# Reshaping a minibinder against an OTU domain protein

The binder covers a patch of strands where methionine and tyrosine lie beside positively charged side chains, bordered by loops and an acidic stretch of helix. This surface belongs to an OTU domain-containing protein from Acidobacteriota.

Target sequence: MRSFDHDPIAVGKPNWLPLEMLLAPSECEDYMYMGRAGDIELYKHRWTRRYLNISSDGRCFYRLANGTYIEISRDEAIRHVSS

Starting binder, a helical design of 64 residues: SERELREFARRELDEDNPQDREILRWLRDGLGGDGSAAAREEALDFLRSFARQQARWVRRRAAQ

Structure prediction before any mutation:
Amino acid sequence: MRSFDHDPIAVGKPNWLPLEMLLAPSECEDYMYMGRAGDIELYKHRWTRRYLNISSDGRCFYRLANGTYIEISRDEAIRHVSS
Amino acid sequence: SERELREFARRELDEDNPQDREILRWLRDGLGGDGSAAAREEALDFLRSFARQQARWVRRRAAQ
Repeated sequence: MRSFDHDPIAVGKPNWLPLEMLLAPSECEDYMYMGRAGDIELYKHRWTRRYLNISSDGRCFYRLANGTYIEISRDEAIRHVSS
Repeated sequence: SERELREFARRELDEDNPQDREILRWLRDGLGGDGSAAAREEALDFLRSFARQQARWVRRRAAQ
């Protein structure tokens, strides 16, 4: 399991590529770009209001309450954002 | 106006969601009197982008 230290949120030009590599175009439409932490792009699902966090190389992360991101599987990430 | 943008963010960001709360804190820090002019403009640009993304999504949903 890989984790990242606290990185401050940065907001620049949206990078949709990680999301587009993971999801179909129609599914991507339901996400809002919320910035990035380090190289992890933060996408918020408009209906469930939960986050899908994806690094530039396509790995998925769950944010712990203390602000640390831990790597989780694609299926775990999808289950989280869909609940 | 800045007031309208803040109200929009309050509707779309939930203080009980830890990731949303961190973004709200980031916005508060940038828009407060302590931030640089660049930090304030960055926070405002985020709010404008946030509002545009929502407006675009509403339009797409209405067209479906």

All structures and outcomes here are computed, and none has been checked by experiment. Each variant is compared with the reference, the best design so far. Edited residues belong to the binder, and their partners are marked as the target's.

## Glutamate in place of Asn17, tryptophan in place of Gln19, glutamine in place of Asp20

Can this polar cluster change, when Asn17 hydrogen-bonds to the backbone of target Arg49, Gln19 meets target Tyr51, Asn53 and Arg63, and Asp20 holds target Lys44 and Tyr51? Predicted affinity decreases sharply. No reliable pose emerges, perhaps because several polar links are disturbed together.

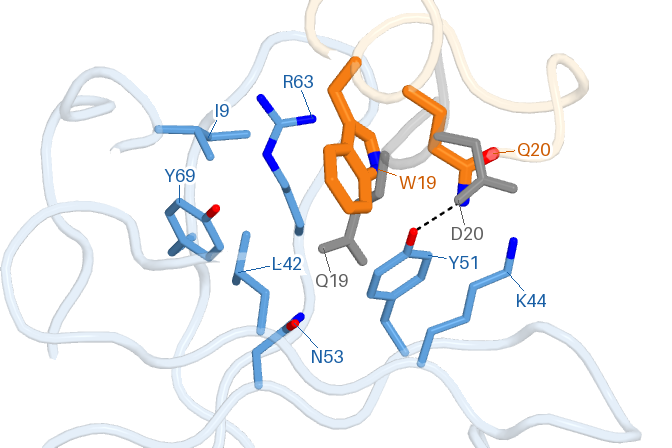
Tryptophan in place of Gln19 and glutamine in place of Asp20, old side chains gray and new orange, with target Lys44, Tyr51 and Arg63 in blue. The close-ups each come from a single predicted structure, whose polar contacts are dashed; a bond that most other predictions lack is treated as absent in the text.

## Isoleucine in place of Asp20

What if only Asp20 changes, giving up its salt bridge to target Lys44 and hydrogen bond to target Tyr51? The edit is expected to reduce affinity greatly. The pose is uncertain, plausibly because a hydrocarbon can make neither bond.

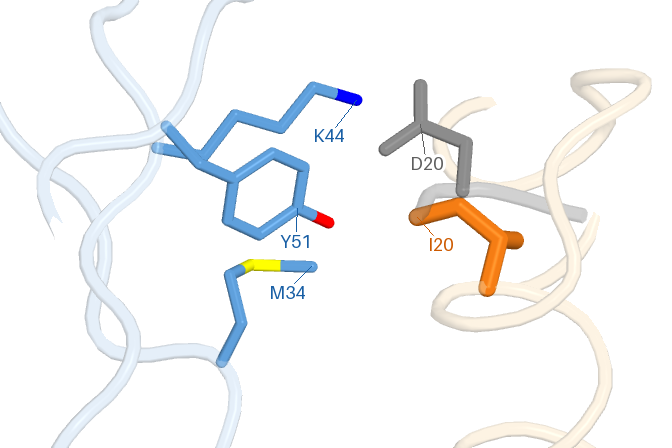
Isoleucine in place of Asp20, with target Met34, Lys44 and Tyr51.

## Tyrosine in place of Phe46

Phe46 rests against target Val11 and Met34, so what does an added hydroxyl do? Predicted affinity increases, and this variant becomes the reference. Tyr46 lies against target Phe4 and Ile9 and hydrogen-bonds to the backbone of target Met34, probably anchoring the ring as phenylalanine cannot.

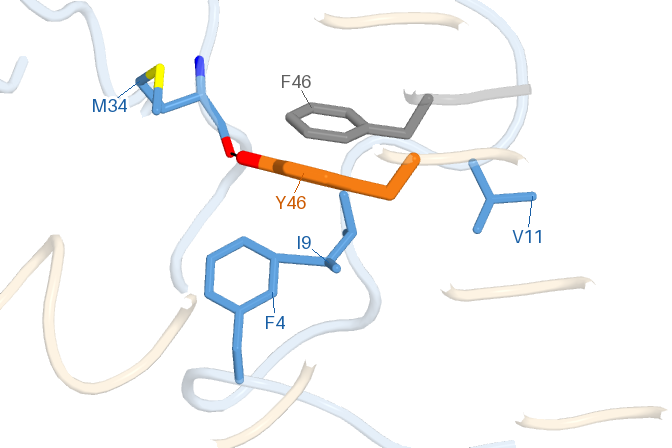
Tyrosine in place of Phe46, with target Phe4, Ile9 and Met34.

## Tyrosine in place of Gln54

Does tyrosine suit the site where Gln54 hydrogen-bonds to target Arg46? Predicted affinity holds steady, and the reference stays. Tyr54 only grazes that arginine, while binder Trp26 gains target Val11, so the bond seems dispensable here.

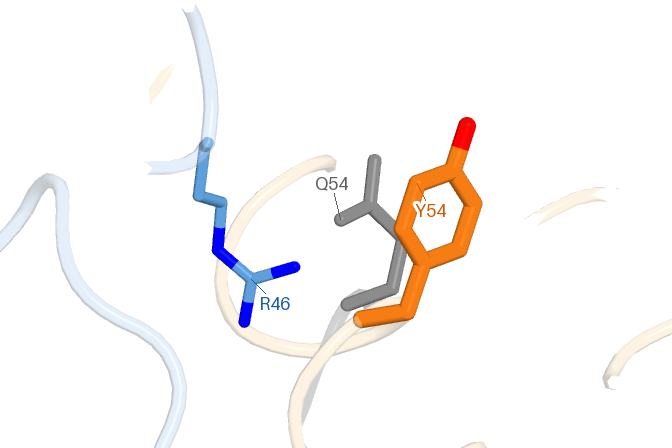
Tyrosine in place of Gln54, with target Arg46.

## Phenylalanine in place of Asp20, threonine in place of Trp26, tyrosine in place of Asp29

Asp20 holds target Lys44 and Tyr51, Trp26 covers target Arg2, Phe4 and Ile9, and Asp29 brushes that arginine. What follows from replacing all three? Predicted affinity decreases steeply, with no dependable pose. Losing Asp20 could be enough to explain it.

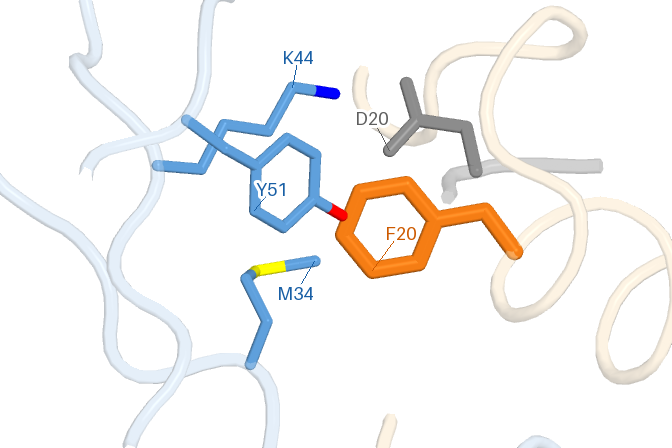
Phenylalanine in place of Asp20, overlaid on the earlier pose, with target Lys44 and Tyr51.

## Alanine in place of Asp29

Does the faint contact between Asp29 and target Arg2 matter? Expected affinity is about the same, and the edit is not kept. Ala29 has no lasting partner, and binder Glu22 picks up target Pro8. Position 29 appears peripheral.

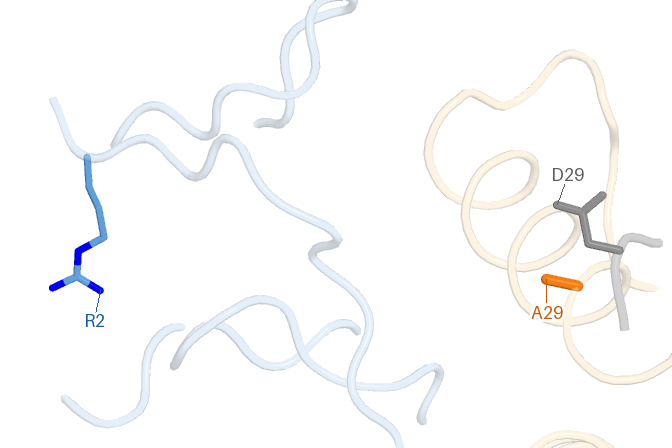
Alanine in place of Asp29, with target Arg2.

## Threonine in place of Trp26, leucine in place of Phe50, tyrosine in place of Trp57

How do smaller side chains fare where Trp26 meets target Arg2, Phe4 and Ile9, Phe50 meets target Met32 and Met34, and Trp57 meets target Arg46 and Trp47? They are expected to enhance affinity greatly, and all three carry forward.

Thr26 now touches target Pro8, while Leu50 and Tyr57 keep their predecessors' partners. Binder Arg11 gains a backbone hydrogen bond to target Arg49, and binder Gln53 reaches target Met32. Less bulk may let the helices settle better, though no single edit can be credited.

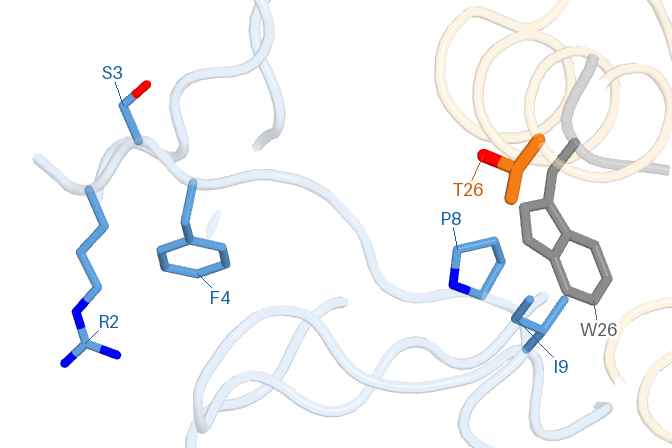
Threonine in place of Trp26, with target Arg2, Phe4, Pro8 and Ile9.

## Serine in place of Gln54

Can serine stand in for Gln54, which now lies against target Met32 and hydrogen-bonds to target Arg46? Predicted affinity decreases. Ser54 scarcely reaches the arginine, and binder Thr26 loses target Pro8. Since tyrosine is tolerated earlier without the bond, serine may simply be too small.

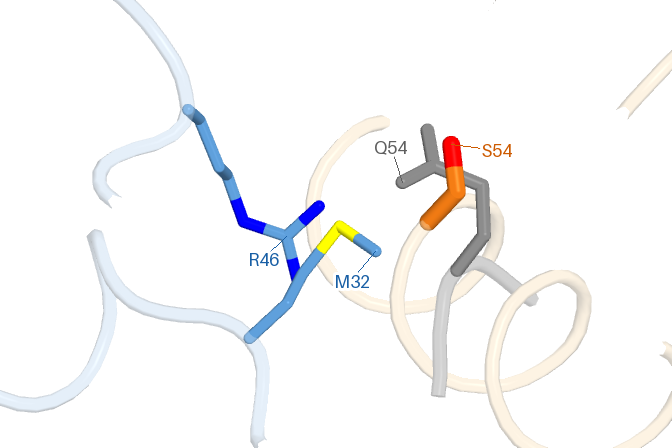
Serine in place of Gln54, with target Met32 and Arg46.

## Leucine in place of Ile23 and Glu42, tyrosine in place of Arg61

Ile23 sits on target Pro8 and Met34, Glu42 lies near the like charge of target Asp7, and Arg61 has no steady partner. How do the edits balance out? Predicted affinity decreases greatly. Leu42 meets target Ile9 and Tyr61 stays free, but Leu23 moves to target His6 and binder Thr26 loses target Pro8. Disturbed packing along the second helix may outweigh any relief of repulsion.

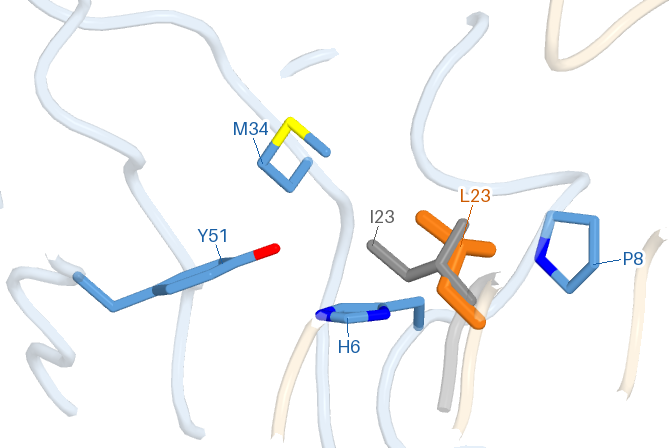
Leucine in place of Ile23, with target His6, Pro8 and Met34.

## Asparagine in place of Arg11, lysine in place of Glu12, proline in place of Asn17

Do side chains matter when all three residues link to target Arg49, and Glu12 also to target Lys44, through bonds involving backbone? The variant is expected to reduce affinity markedly. The arginine loses these bonds, Pro17 only skims the surface, and binder Ile23 leaves target Met34. Lys12 keeps its bond to target Lys44 but nears target Arg46. Repulsion and proline's inability to donate a hydrogen bond may both contribute.

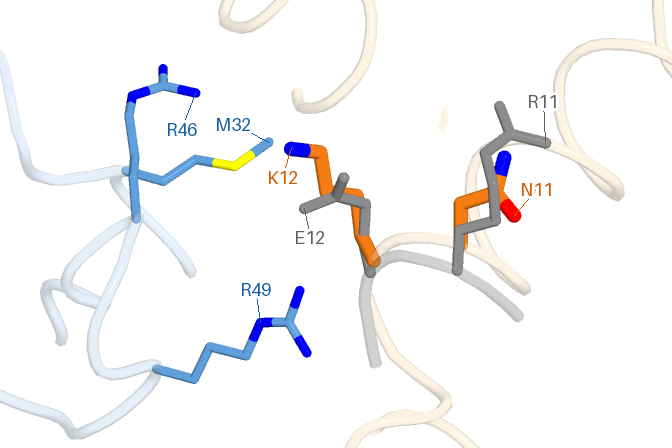
Lysine in place of Glu12 and asparagine in place of Arg11, with target Arg46 and Arg49.

## Leucine in place of Glu42, alanine in place of Arg56, tryptophan in place of Tyr57

With Glu42 near target Asp7, Arg56 unengaged and Tyr57 against target Arg46 and Trp47, what do these edits bring? Predicted affinity increases, making this the reference.

Leu42 nestles against target Ile9 and Ala10, Ala56 stays free, and Trp57 keeps the packing while adding a hydrogen bond to target Asp30. Binder Arg60 and Arg61 engage target Glu29 and Trp47, respectively, though binder Thr26 loses target Pro8. Relieved repulsion and the indole's bond are both plausible causes.

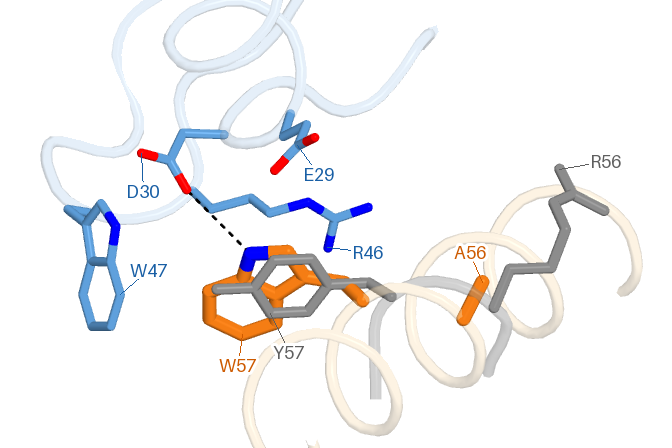
Tryptophan in place of Tyr57 and alanine in place of Arg56, with target Asp30, Arg46 and Trp47.

## Glutamate in place of Arg11, tryptophan in place of Thr26, arginine in place of Leu42

Arg11 is now unengaged, Thr26 touches target Ile9, and Leu42 covers target Ile9 and Ala10. Which way does this combination go? Predicted affinity hardly moves, so the reference stands. Arg42 loses contact, but Trp26 spreads over target Phe4, His6 and Pro8, the Glu11 backbone bonds to target Arg49, and binder Glu12 meets target Met32. Gains and losses may cancel.

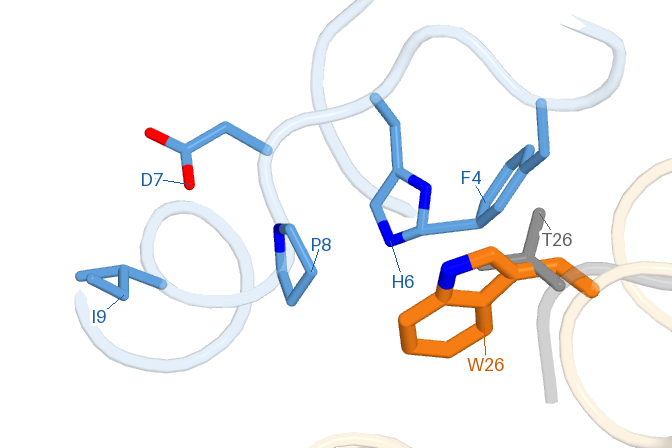
Tryptophan in place of Thr26, with target Phe4, His6 and Pro8.

## Phenylalanine in place of Glu12 and Arg61, tryptophan in place of Gln53

Do aromatics suit the places where the Glu12 backbone bonds to target Lys44, Gln53 engages target Met32, Tyr33 and Arg46, and Arg61 leans on target Trp47? A large decrease in affinity is predicted, and the pose shifts.

Phe12 adds target Met32, Trp53 reaches toward target Pro8 and Pro14, and Phe61 finds target Trp16. Meanwhile binder Ile23 loses target Met34, and binder Thr26 and Tyr46 lose target Ile9. The added bulk seems to unseat the binder.

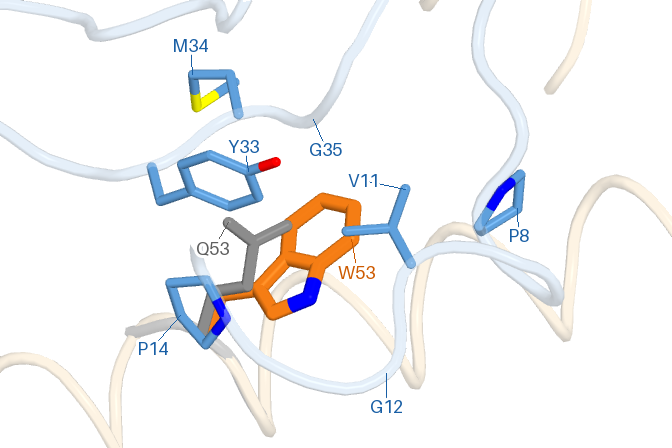
Tryptophan in place of Gln53, with the old binder overlaid on the new pose and target Pro14, Tyr33 and Met34.

## Alanine in place of Tyr46, tyrosine in place of Leu50 and Gln53

Can aromatic bulk move along the helix, given that Tyr46 holds target Ile9 and Met34, Leu50 spans target Met32 and Met34, and Gln53 bonds to the backbone of target Tyr33? Predicted affinity decreases severely, and no trustworthy pose remains. A gap at one site and crowding at the others could be responsible.

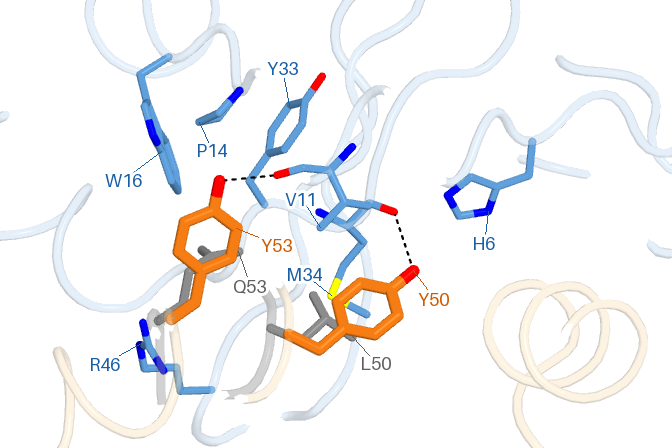
Tyrosine in place of Gln53 and Leu50, with target Tyr33, Met34 and Arg46.

## Asparagine in place of Thr26

Does the contact with target Ile9 depend on threonine? Modelled affinity is essentially unchanged, and Thr26 stays. Asn26 keeps that contact and binder Tyr46 adds target Val11, suggesting a tolerant position.

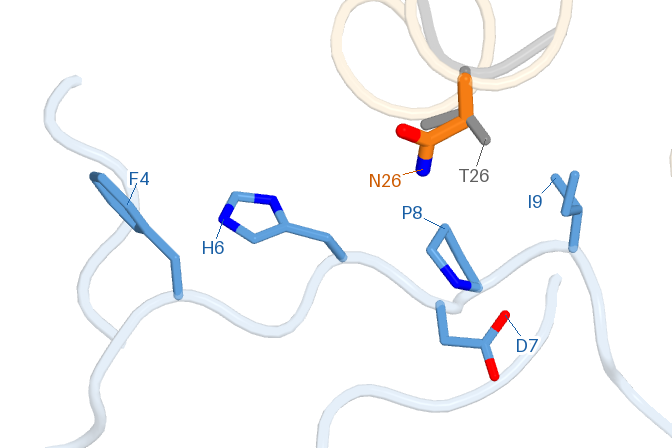
Asparagine in place of Thr26, with target Pro8 and Ile9.

## Methionine in place of Leu50, asparagine in place of Trp57, glutamate in place of Arg60

Leu50 spans target Met32 and Met34, Trp57 engages target Asp30, Arg46 and Trp47, and Arg60 bonds to the backbone of target Glu29 while near target Arg46. What happens when they change? The edits are expected to reduce affinity strongly. The pose shifts, Met50 keeps only target Met34, and Asn57 and Glu60 disengage, probably leaving this end of the helix unanchored.

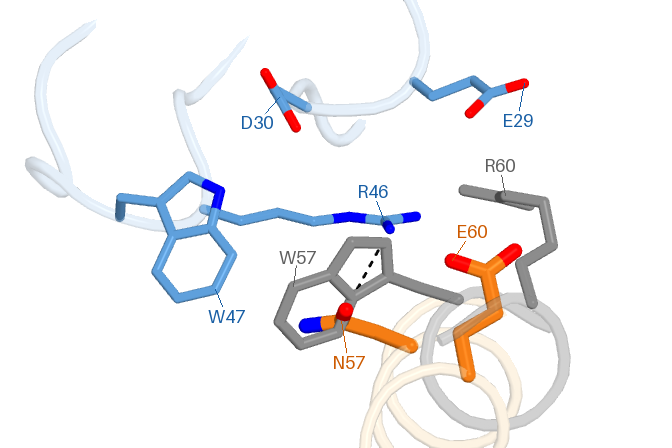
Asparagine in place of Trp57 and glutamate in place of Arg60, with target Glu29, Asp30 and Trp47.

## Phenylalanine in place of Tyr46 and Leu50, alanine in place of Val58

What if the starting phenylalanines return where Tyr46 bonds to the backbone of target Met34 and Leu50 covers both target methionines, while the unengaged Val58 shrinks? Predicted affinity decreases sharply. Phe50 retains the methionines, but Phe46 touches only target Ile9, Ala10 and Val11, and binder Trp57 loses its bond to target Asp30. The missing hydroxyl likely contributes, since adding it alone helps earlier.

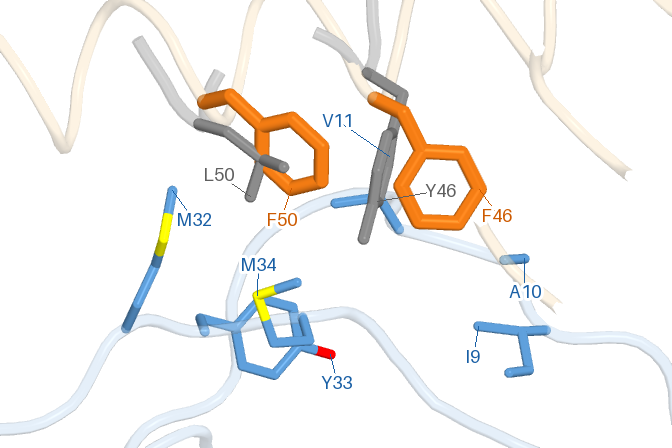
Phenylalanine in place of Tyr46 and Leu50, with target Ile9, Met32 and Met34.

## Lysine in place of Gln19, glutamate in place of Gln53, leucine in place of Trp57

Gln19 meets target Tyr51, Asn53 and Arg63, Gln53 bonds to the backbone of target Tyr33, and Trp57 bonds to target Asp30. Can two charges and a leucine serve instead? Expected affinity decreases greatly, and the pose is too uncertain to read. Lysine might repel the arginine, and neither of the other new side chains donates a hydrogen bond.

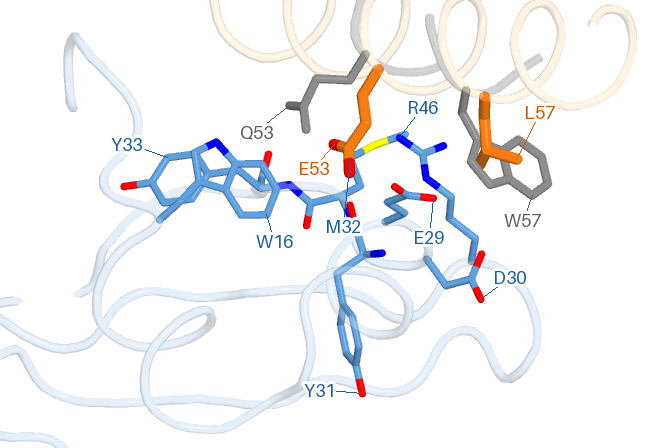
Leucine in place of Trp57 and glutamate in place of Gln53, overlaid on the earlier pose, with target Asp30, Tyr33 and Arg46.

## Tryptophan in place of Gln19 and Tyr46, tyrosine in place of Leu42

Is there room for more bulk where Gln19 bonds to target Asn53, Leu42 covers target Ile9 and Ala10, and Tyr46 bonds to target Met34? This variant is expected to reduce affinity by a wide margin. Trp19 rests on target Leu42, Tyr51 and Arg63, and Trp46 on target Met34, but both hydrogen bonds vanish and Tyr42 makes only glancing contact. Binder Asn17 and Trp57 also lose their bonds, suggesting that the rings spoil the wider fit.

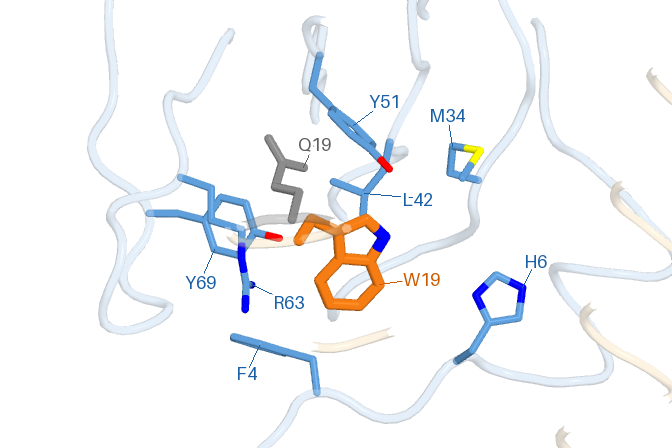
Tryptophan in place of Gln19, with target Leu42, Tyr51 and Arg63.

## What this target wants from a binder

The best design overall is the last reference: SERELREFARRELDEDNPQDREILRTLRDGLGGDGSAAARELALDYLRSLARQQAAWVRRRAAQ

It differs from the start by Thr26, Leu42, Tyr46, Leu50 and Ala56, with Trp57 restored. Its predicted affinity is far higher, and its interface is modelled with confidence.

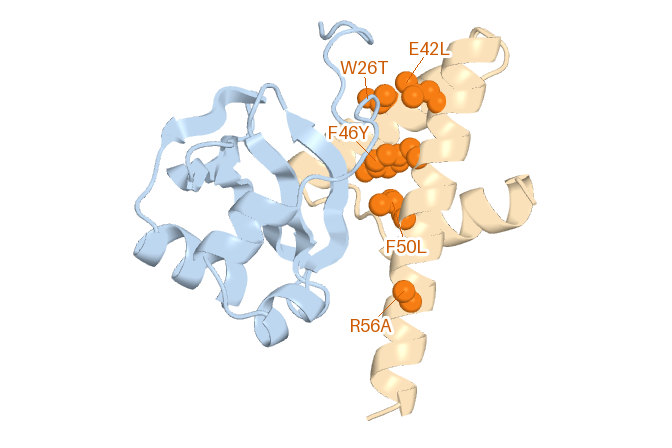
The final complex, target pale blue and binder pale orange, with side chains that differ from the start as orange spheres.

On the binder's third helix, the predictions favor tyrosine at 46, whose ring packs while its hydroxyl bonds to the backbone of target Met34. Combined edits also point to a compact leucine at 50 over the target methionines, glutamine at 53 for the backbone of target Tyr33, and tryptophan at 57 for target Asp30, Arg46 and Trp47. Position 54 appears to need more bulk than serine, and position 42 may do best without negative charge.

Elsewhere on the binder, they favor aspartate at 20 for target Lys44 and Tyr51 and, less certainly, polar Asn17 and Gln19, hydrophobic Ile23 and no positive charge at 12. Positions 26 and 29 look permissive. The changes to avoid are removing the Asp20 salt bridge, stripping hydrogen-bond donors from the third helix, and crowding several large rings into the interface at once.